Q: The target is a helix-turn-helix protein from Clostridioides, possibly just one domain of it: MDLIKQIISKKNEMNLSRVKFARYIGVSIRTIERLENGERVASKTLKKIVESLDLDVDYHEYADIQVKKIQFLSWNGGKSTRVYIYEEWIEYLRISKEYPQVDLFFYEDEIWIKKHREKYIEDINLIDKTTKTIFFSNTLKLTIPINWLRELNISEKEPYVSLNLCKDKIILKKTEKILK
The starting design is a 64-residue minibinder: QVLTVDELYSLFEEAQKIQQKIASRIAEEKGLSEREANALGERMQDELEKAFFEVLREYREARQ

The predicted pose of the binder on its target:
């Protein structure tokens, strides 16, 4: 059970309204709404919630989750796909203007985004791999192979993904606009 | 005449726009399906990124 679901499960166990739950933890009602709707909640706020509820979880693995809309850039005859990544996350992964390459790893139900390395370890579950460049001009957008997104059933009609920042990678998965 | 790293990124962003126009003209002229056009565009983008990486590498080496 992921951290967000554990928090919501705890709220339901306590049989508290949104208002009373927010007051108990010491956060805004809007924060609880964001959690229930699967919207972004800051790491500092998640830490406060975990501590207030005395949850026994490794909060670091769930601290930074964001829902993003894949951008479909149409051109005559074709399309390309990009996703915005926060500058702080790029810096955390040690990706820079001097070393702007990233490796994308395609798995059955997710894509991993990692700092480029010239040496890799064979992984039997890996479906495909490619190297892309972050262009540090005026956006921090990463091109994702459109065929990979289509294999994950991500489309203009269902364009939402979750991005989860981990120790050495960002994990991209298909999601709905609101996490369930 | 020394290009900054920021100027290199700006020039390659412009190159991407030009390449997209070229890919569009090829797809229209040859009547490519959407799948074929996407593959062409992805191939051209990959080659542009390889070229950019080589230019960036040489730029860094010249600065050492």
């Amino acid at each position: 059970m992921d951290l967000i679901k554990q928090i919501i499960s705890k709220k339901n166990e306590m049989n508290l309204s949104r208002v009373k739950f927010a007051r108990y933890i010491g956060v805004s009602i809007r924060t609880i709404e964001r959690l229930e709707n699967g919207e972004r909640v800051a790491s500092k706020t998640l830490k406060k919630i975990v501590e207030s509820l005395d949850l026994d979880v490794d909060y670091h693995e769930y601290a930074d989750i964001q829902v993003k809309k894949i951008q479909f850039l149409s051109w005559n005859g074709g399309k390309s796909t990009r996703v915005y990544i926060y500058e702080e996350w790029i810096e955390y992964l040690r990706i820079s203007k001097e070393y702007p390459q990233v490796d994308l790893f395609f798995y059955e139900d997710e894509i991993w985004i990692k700092k480029h390395r010239e040496k890799y370890i064979e992984d039997i579950n890996l479906i495909d791999k490619t190297t892309k460049t972050i262009f540090f001009s005026n956006t921090l957008k990463l091109t994702i192979p459109i065929n990979w997104l289509r294999e994950l059933n991500i489309s203009e009609k269902e364009p939402y993904v979750s991005l989860n920042l981990c120790k050495d990678k960002i994990i991209l998965k298909k999601t709905e606009k609101i996490l369930k | 005449q020394v290009l900054t790293v920021d100027e290199l990124y700006s020039l390659f962003e412009e190159a991407q726009k030009i390449q997209q126009k070229i890919a569009s003209r090829i797809a229209e002229e040859k009547g490519l399906s959407e799948r074929e056009a996407n593959a062409l565009g992805e191939r051209m983008q990959d080659e542009l990124e390889k070229a950019f990486f080589e230019v960036l590498r040489e730029y860094r080496e010249a600065r050492q």
How does it sit on the target?

A: It has two helices, but no reliable placement on the target. All structures and outcomes here are computed predictions, untested by experiment. Residues belong to the binder unless marked as the target's.

Q: What does A23M+A27H do?

A: Neither helix 1 alanine has a known partner. The mutant is predicted to bind worse. With these larger side chains the binder is still unplaced, so contacts cannot say why.

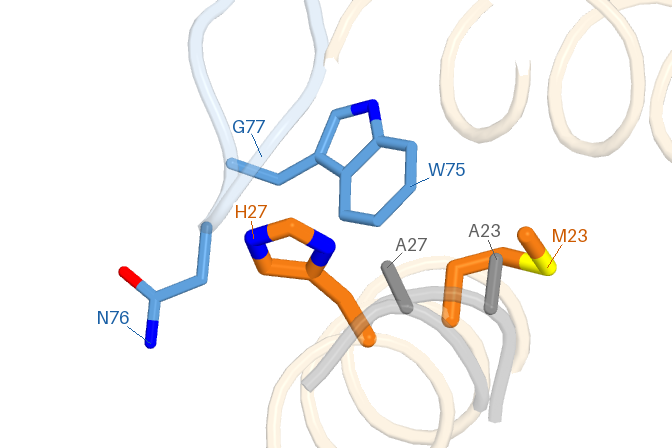
A23M and A27H near target W75, N76 and G77, with old side chains in gray, new ones in orange and target residues in blue. Here and below, any dashes link polar atoms that lie close in one sampled model; the text follows the consensus of the predictions, so the two can differ.

Q: And D46E?

A: D46, in helix 2, has no defined contacts. The calculation disfavors the swap. The longer side chain keeps the charge, and the binder stays unsettled.

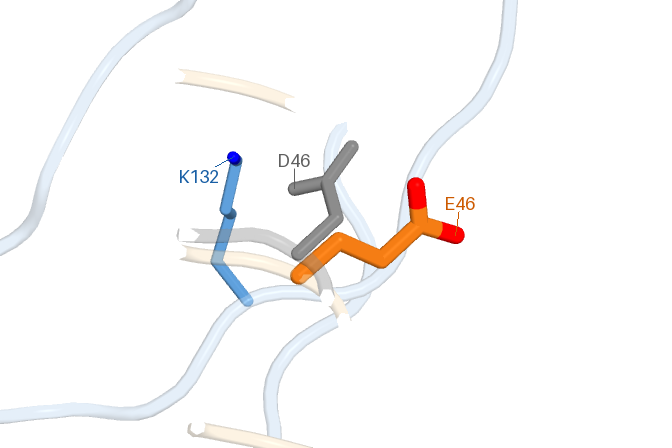
D46E beside target K132.

Q: What about E13D+Q45W?

A: E13 is in helix 1 and Q45 in helix 2, their partners unknown. Predicted affinity is lower. No dependable pose emerges to implicate either the shorter acid or the bulky ring.

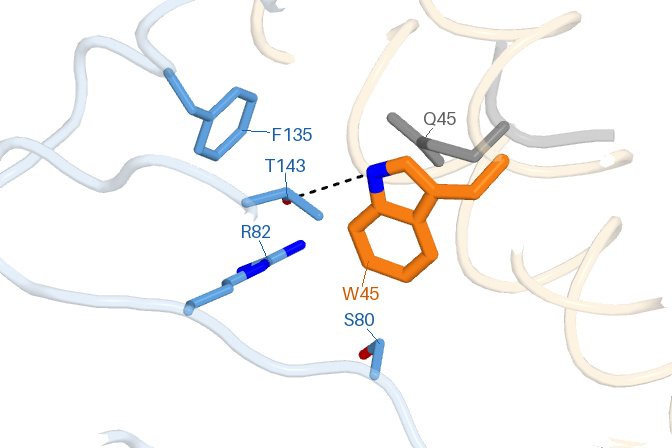
Q45W with target S80, R82, F135 and T143.

Q: How does E49A+L56M fare?

A: Both lie in helix 2, without assignable contacts. The pair is predicted to destabilize the complex. Placement remains uncertain, as does the cause.

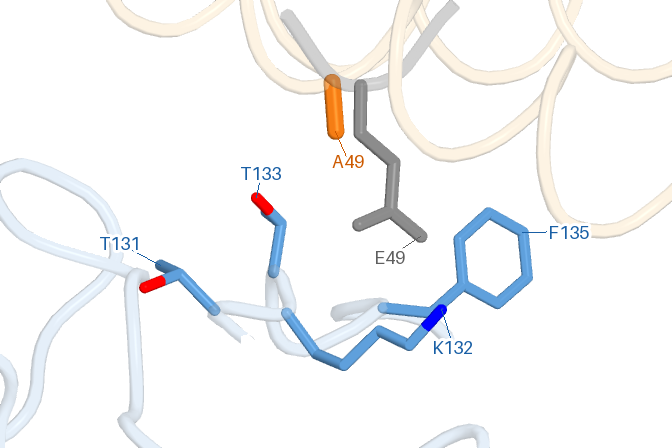
E49A with target T131, K132, T133 and F135.

Q: And Q20K+R35D?

A: Neither Q20 in helix 1 nor R35 in helix 2 has a known partner. This mutant is predicted to bind better and becomes the best design so far. The binder now settles, with K20 against target W75 and D35 in a salt bridge with target R150. Lysine's long chain suits an aromatic ring, and the charge reversal may turn repulsion into attraction, though neither swap can be credited alone.

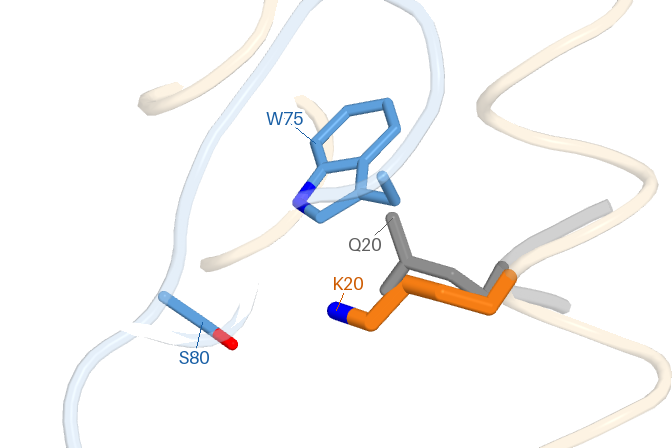
Q20K near target W75 and S80.

Q: Building on that, what does S24A do?

A: S24, in helix 1, rests against target N76 and hydrogen-bonds to its backbone. Predicted affinity is about the same. Alanine gives up that bond but touches target W75 and N76, while E28 loses its bond to target N76 and A37 its contact with target G77. The new packing may offset these losses. S24 stays.

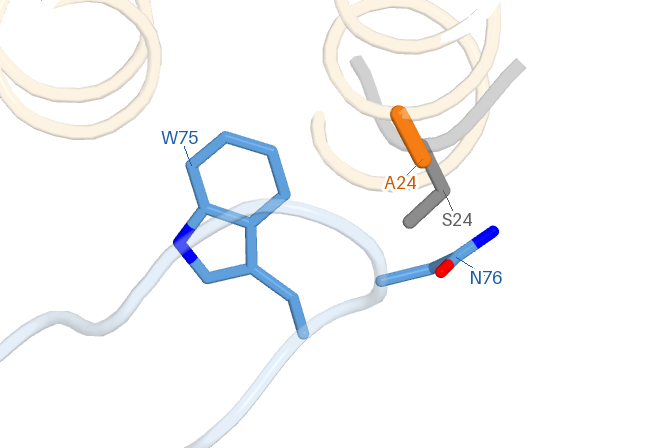
S24A beside target W75 and N76.

Q: What about K20E+E28D?

A: In helix 1, K20 lies against target W75 and E28 hydrogen-bonds to target N76. The mutant is disfavored by the calculation, and its placement becomes uncertain. Glutamate may suit the ring less than lysine does, or aspartate may be too short.

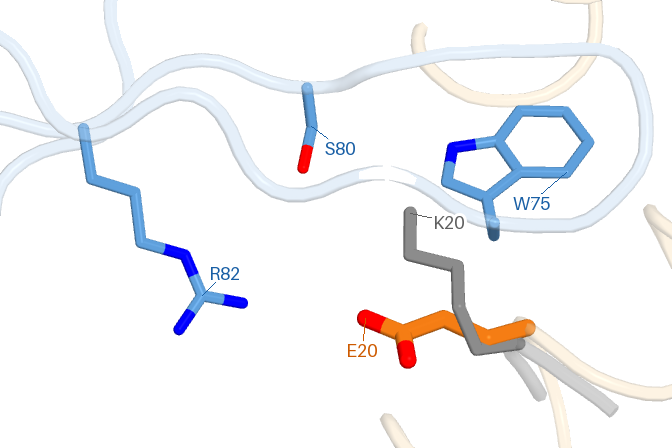
K20E with target W75, S80 and R82.

Q: And D46S+E49S?

A: In helix 2, D46 forms a salt bridge with target K132, while E49 touches target T133 and hydrogen-bonds to its backbone. Predicted affinity drops. The binder loses its defined position, plausibly because serines lack the charge and reach for those contacts.

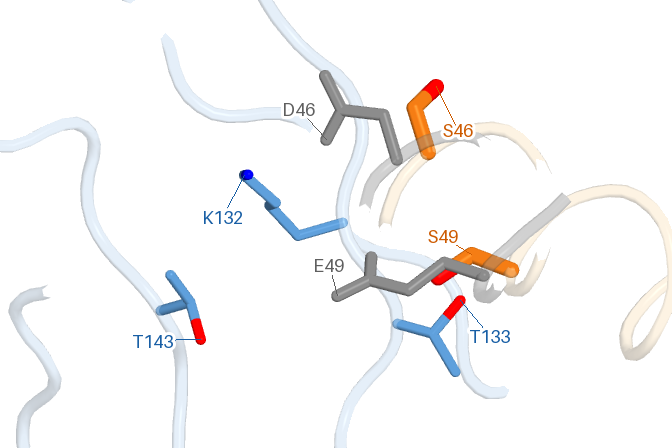
D46S and E49S near target K132, T133 and T143.

Q: What happens with Q19N?

A: Q19, in helix 1, makes no lasting contact with the target. The calculation is essentially indifferent. Asparagine finds no partner either, and the S24 packing and E28 bond to target N76 lapse at little apparent cost. Q19 is kept.

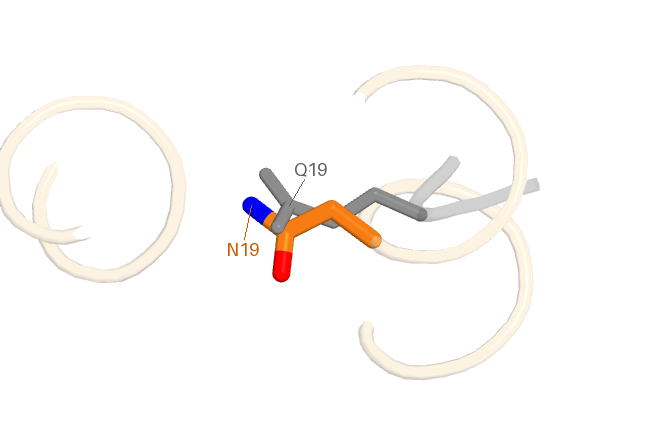
Q19N, with no target residue near enough to draw.

Q: How about E13A+A37Y?

A: E13, in helix 1, grazes target K141, and A37, in helix 2, nestles against target W75 and G77. The pair is predicted to destabilize the complex severely. No reliable pose remains. Tyrosine may be too large for that spot, although losing the E13 charge could also matter.

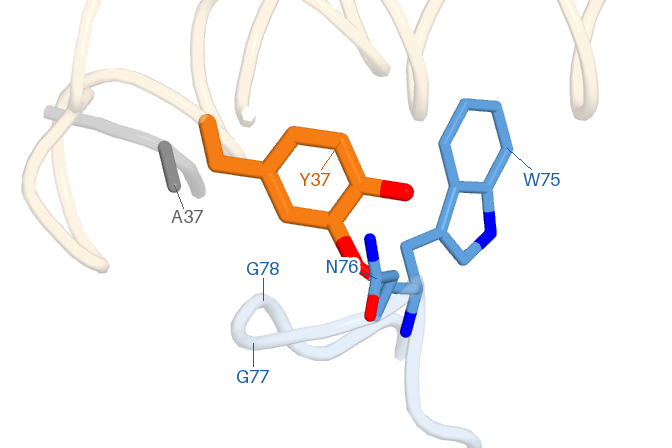
A37Y with target W75, N76, G77 and G78.

Q: And R63K?

A: R63, at the end of helix 2, has no steady partner. Predicted binding is practically unchanged. Lysine keeps the charge and likewise stays free of the target, which probably explains it. The swap is not carried forward.

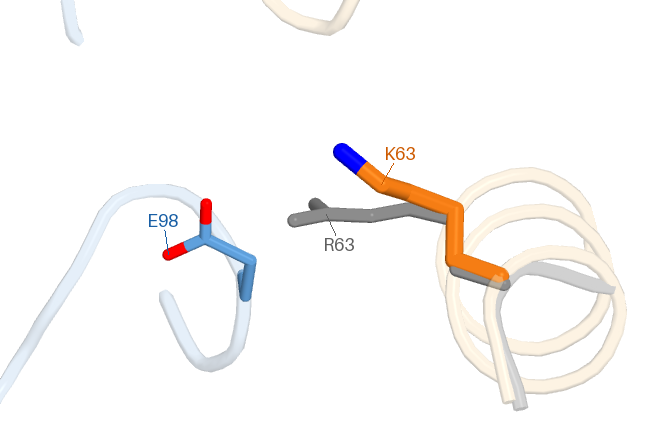
R63K with target E98.

Q: What does E13K+D35N do?

A: E13 brushes target K141, and D35 pairs with target R150. The mutant is predicted to bind worse. K13 has no stable contact, and N35 makes a hydrogen bond to target R150 in place of the salt bridge. Both basic target residues probably prefer an acidic neighbor, but the effects cannot be separated.

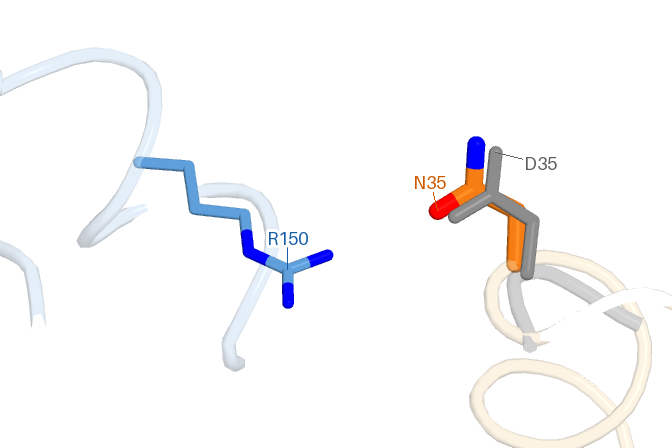
D35N beside target R150.

Q: What about F12L+R63S?

A: F12, in helix 1, leans on target F135, while R63 has no regular contact. The calculation strongly favors this mutant, now the best design so far. L12 still meets target F135, and S63 remains free. E13 gains a hydrogen bond to target S137, while E28 and A37 let go of target N76 and G77. The smaller leucine may let the helix seat differently.

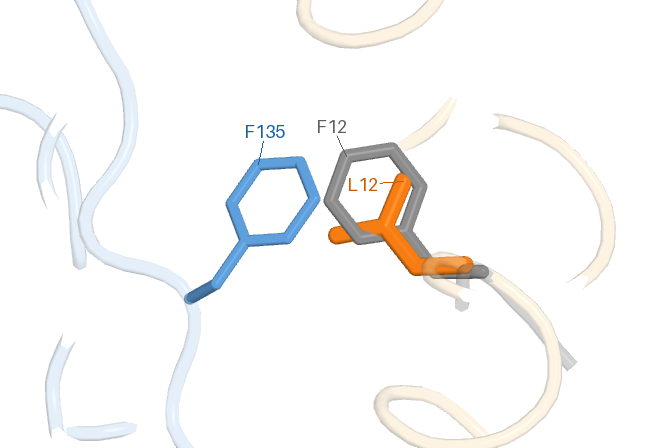
F12L beside target F135.

Q: And L12F, keeping S63?

A: L12 sits against target F135. With phenylalanine restored, predicted affinity is far lower. F12 touches the same residue and A37 regains target G77, but Y9 loses target P100 and E13 its bond to target S137. This isolates leucine, which stays, as the likely source of the preceding gain, perhaps through a better fit.

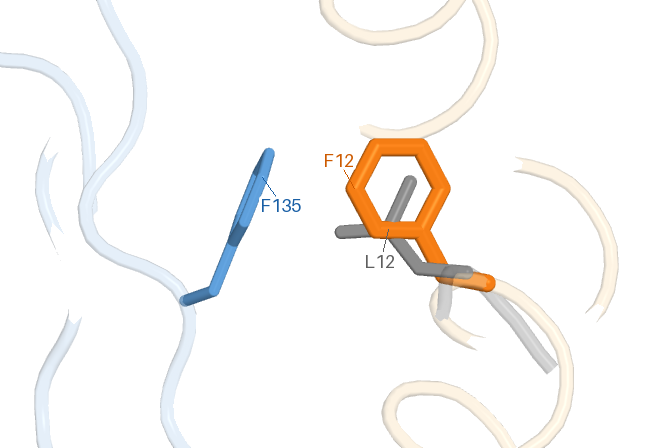
L12F beside target F135.

Q: How does L12R+N38G fare?

A: L12 contacts target F135, while N38, in helix 2, hydrogen-bonds to the backbone of target K79 and touches target I146. The calculation heavily disfavors the pair, and the binder no longer settles. Arginine brings charge to a hydrophobic contact, while glycine removes a side chain and tends to weaken helices; either could be responsible.

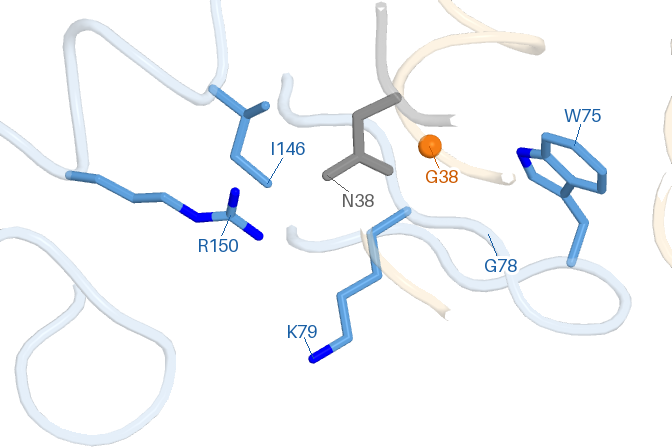
N38G with target W75, G78, K79, I146 and R150.

Q: What about F53V?

A: F53, in helix 2, rests on target Q101. The swap is predicted to stabilize the complex and is kept. Valine still touches target Q101, although Y9 loses target P100 and E49 a hydrogen bond to target T133. A smaller side chain may fit more easily, but the contacts do not explain the gain.

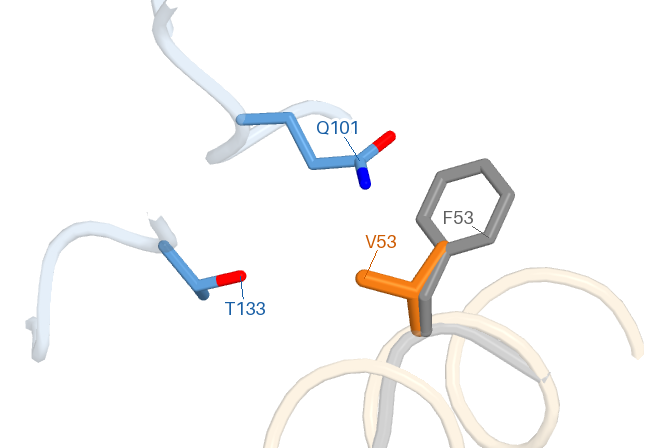
F53V near target Q101 and T133.

Q: Which design is best overall?

A: The one carrying F12L+Q20K+R35D+F53V+R63S, predicted to bind far better than the start and with a well-defined interface: QVLTVDELYSLLEEAQKIQKKIASRIAEEKGLSEDEANALGERMQDELEKAFVEVLREYREASQ

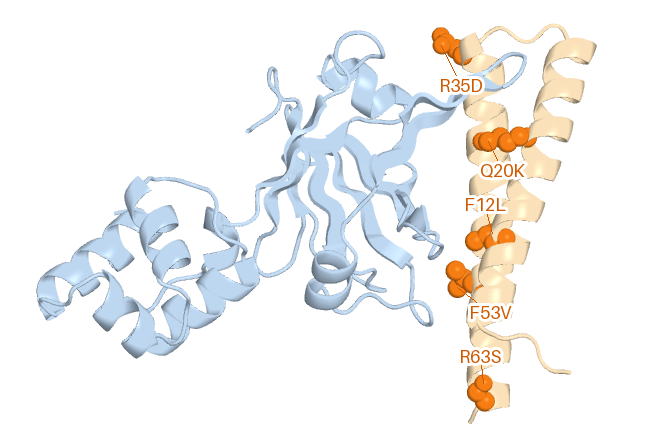
The final complex, with the target in pale blue, the binder in pale orange and side chains that differ from the start as orange spheres.

Q: What does this target want from a binder?

A: The predictions favor acids facing its basic residues: D6 at target K97, E13 at target K141, E34 and D35 at target R150, and E42 and D46 at target K132. Y9, L12 and Q16 gather around target F135, K20 lies on target W75, and L56 meets target P100. Y9, N38, E49 and R60 supply hydrogen bonds to the target's backbone. Many of these roles rest on the modelled structure alone.

The clearest preferences are for modest aliphatic side chains over phenylalanine: leucine at 12 and valine at 53. Positions 19, 24 and 63 tolerate conservative swaps. With less certainty, since the swaps come in pairs, the predictions argue against removing the acids at 13, 35, 46 and 49, and against charge at 12, an acid at 20, bulk at 37 or glycine at 38.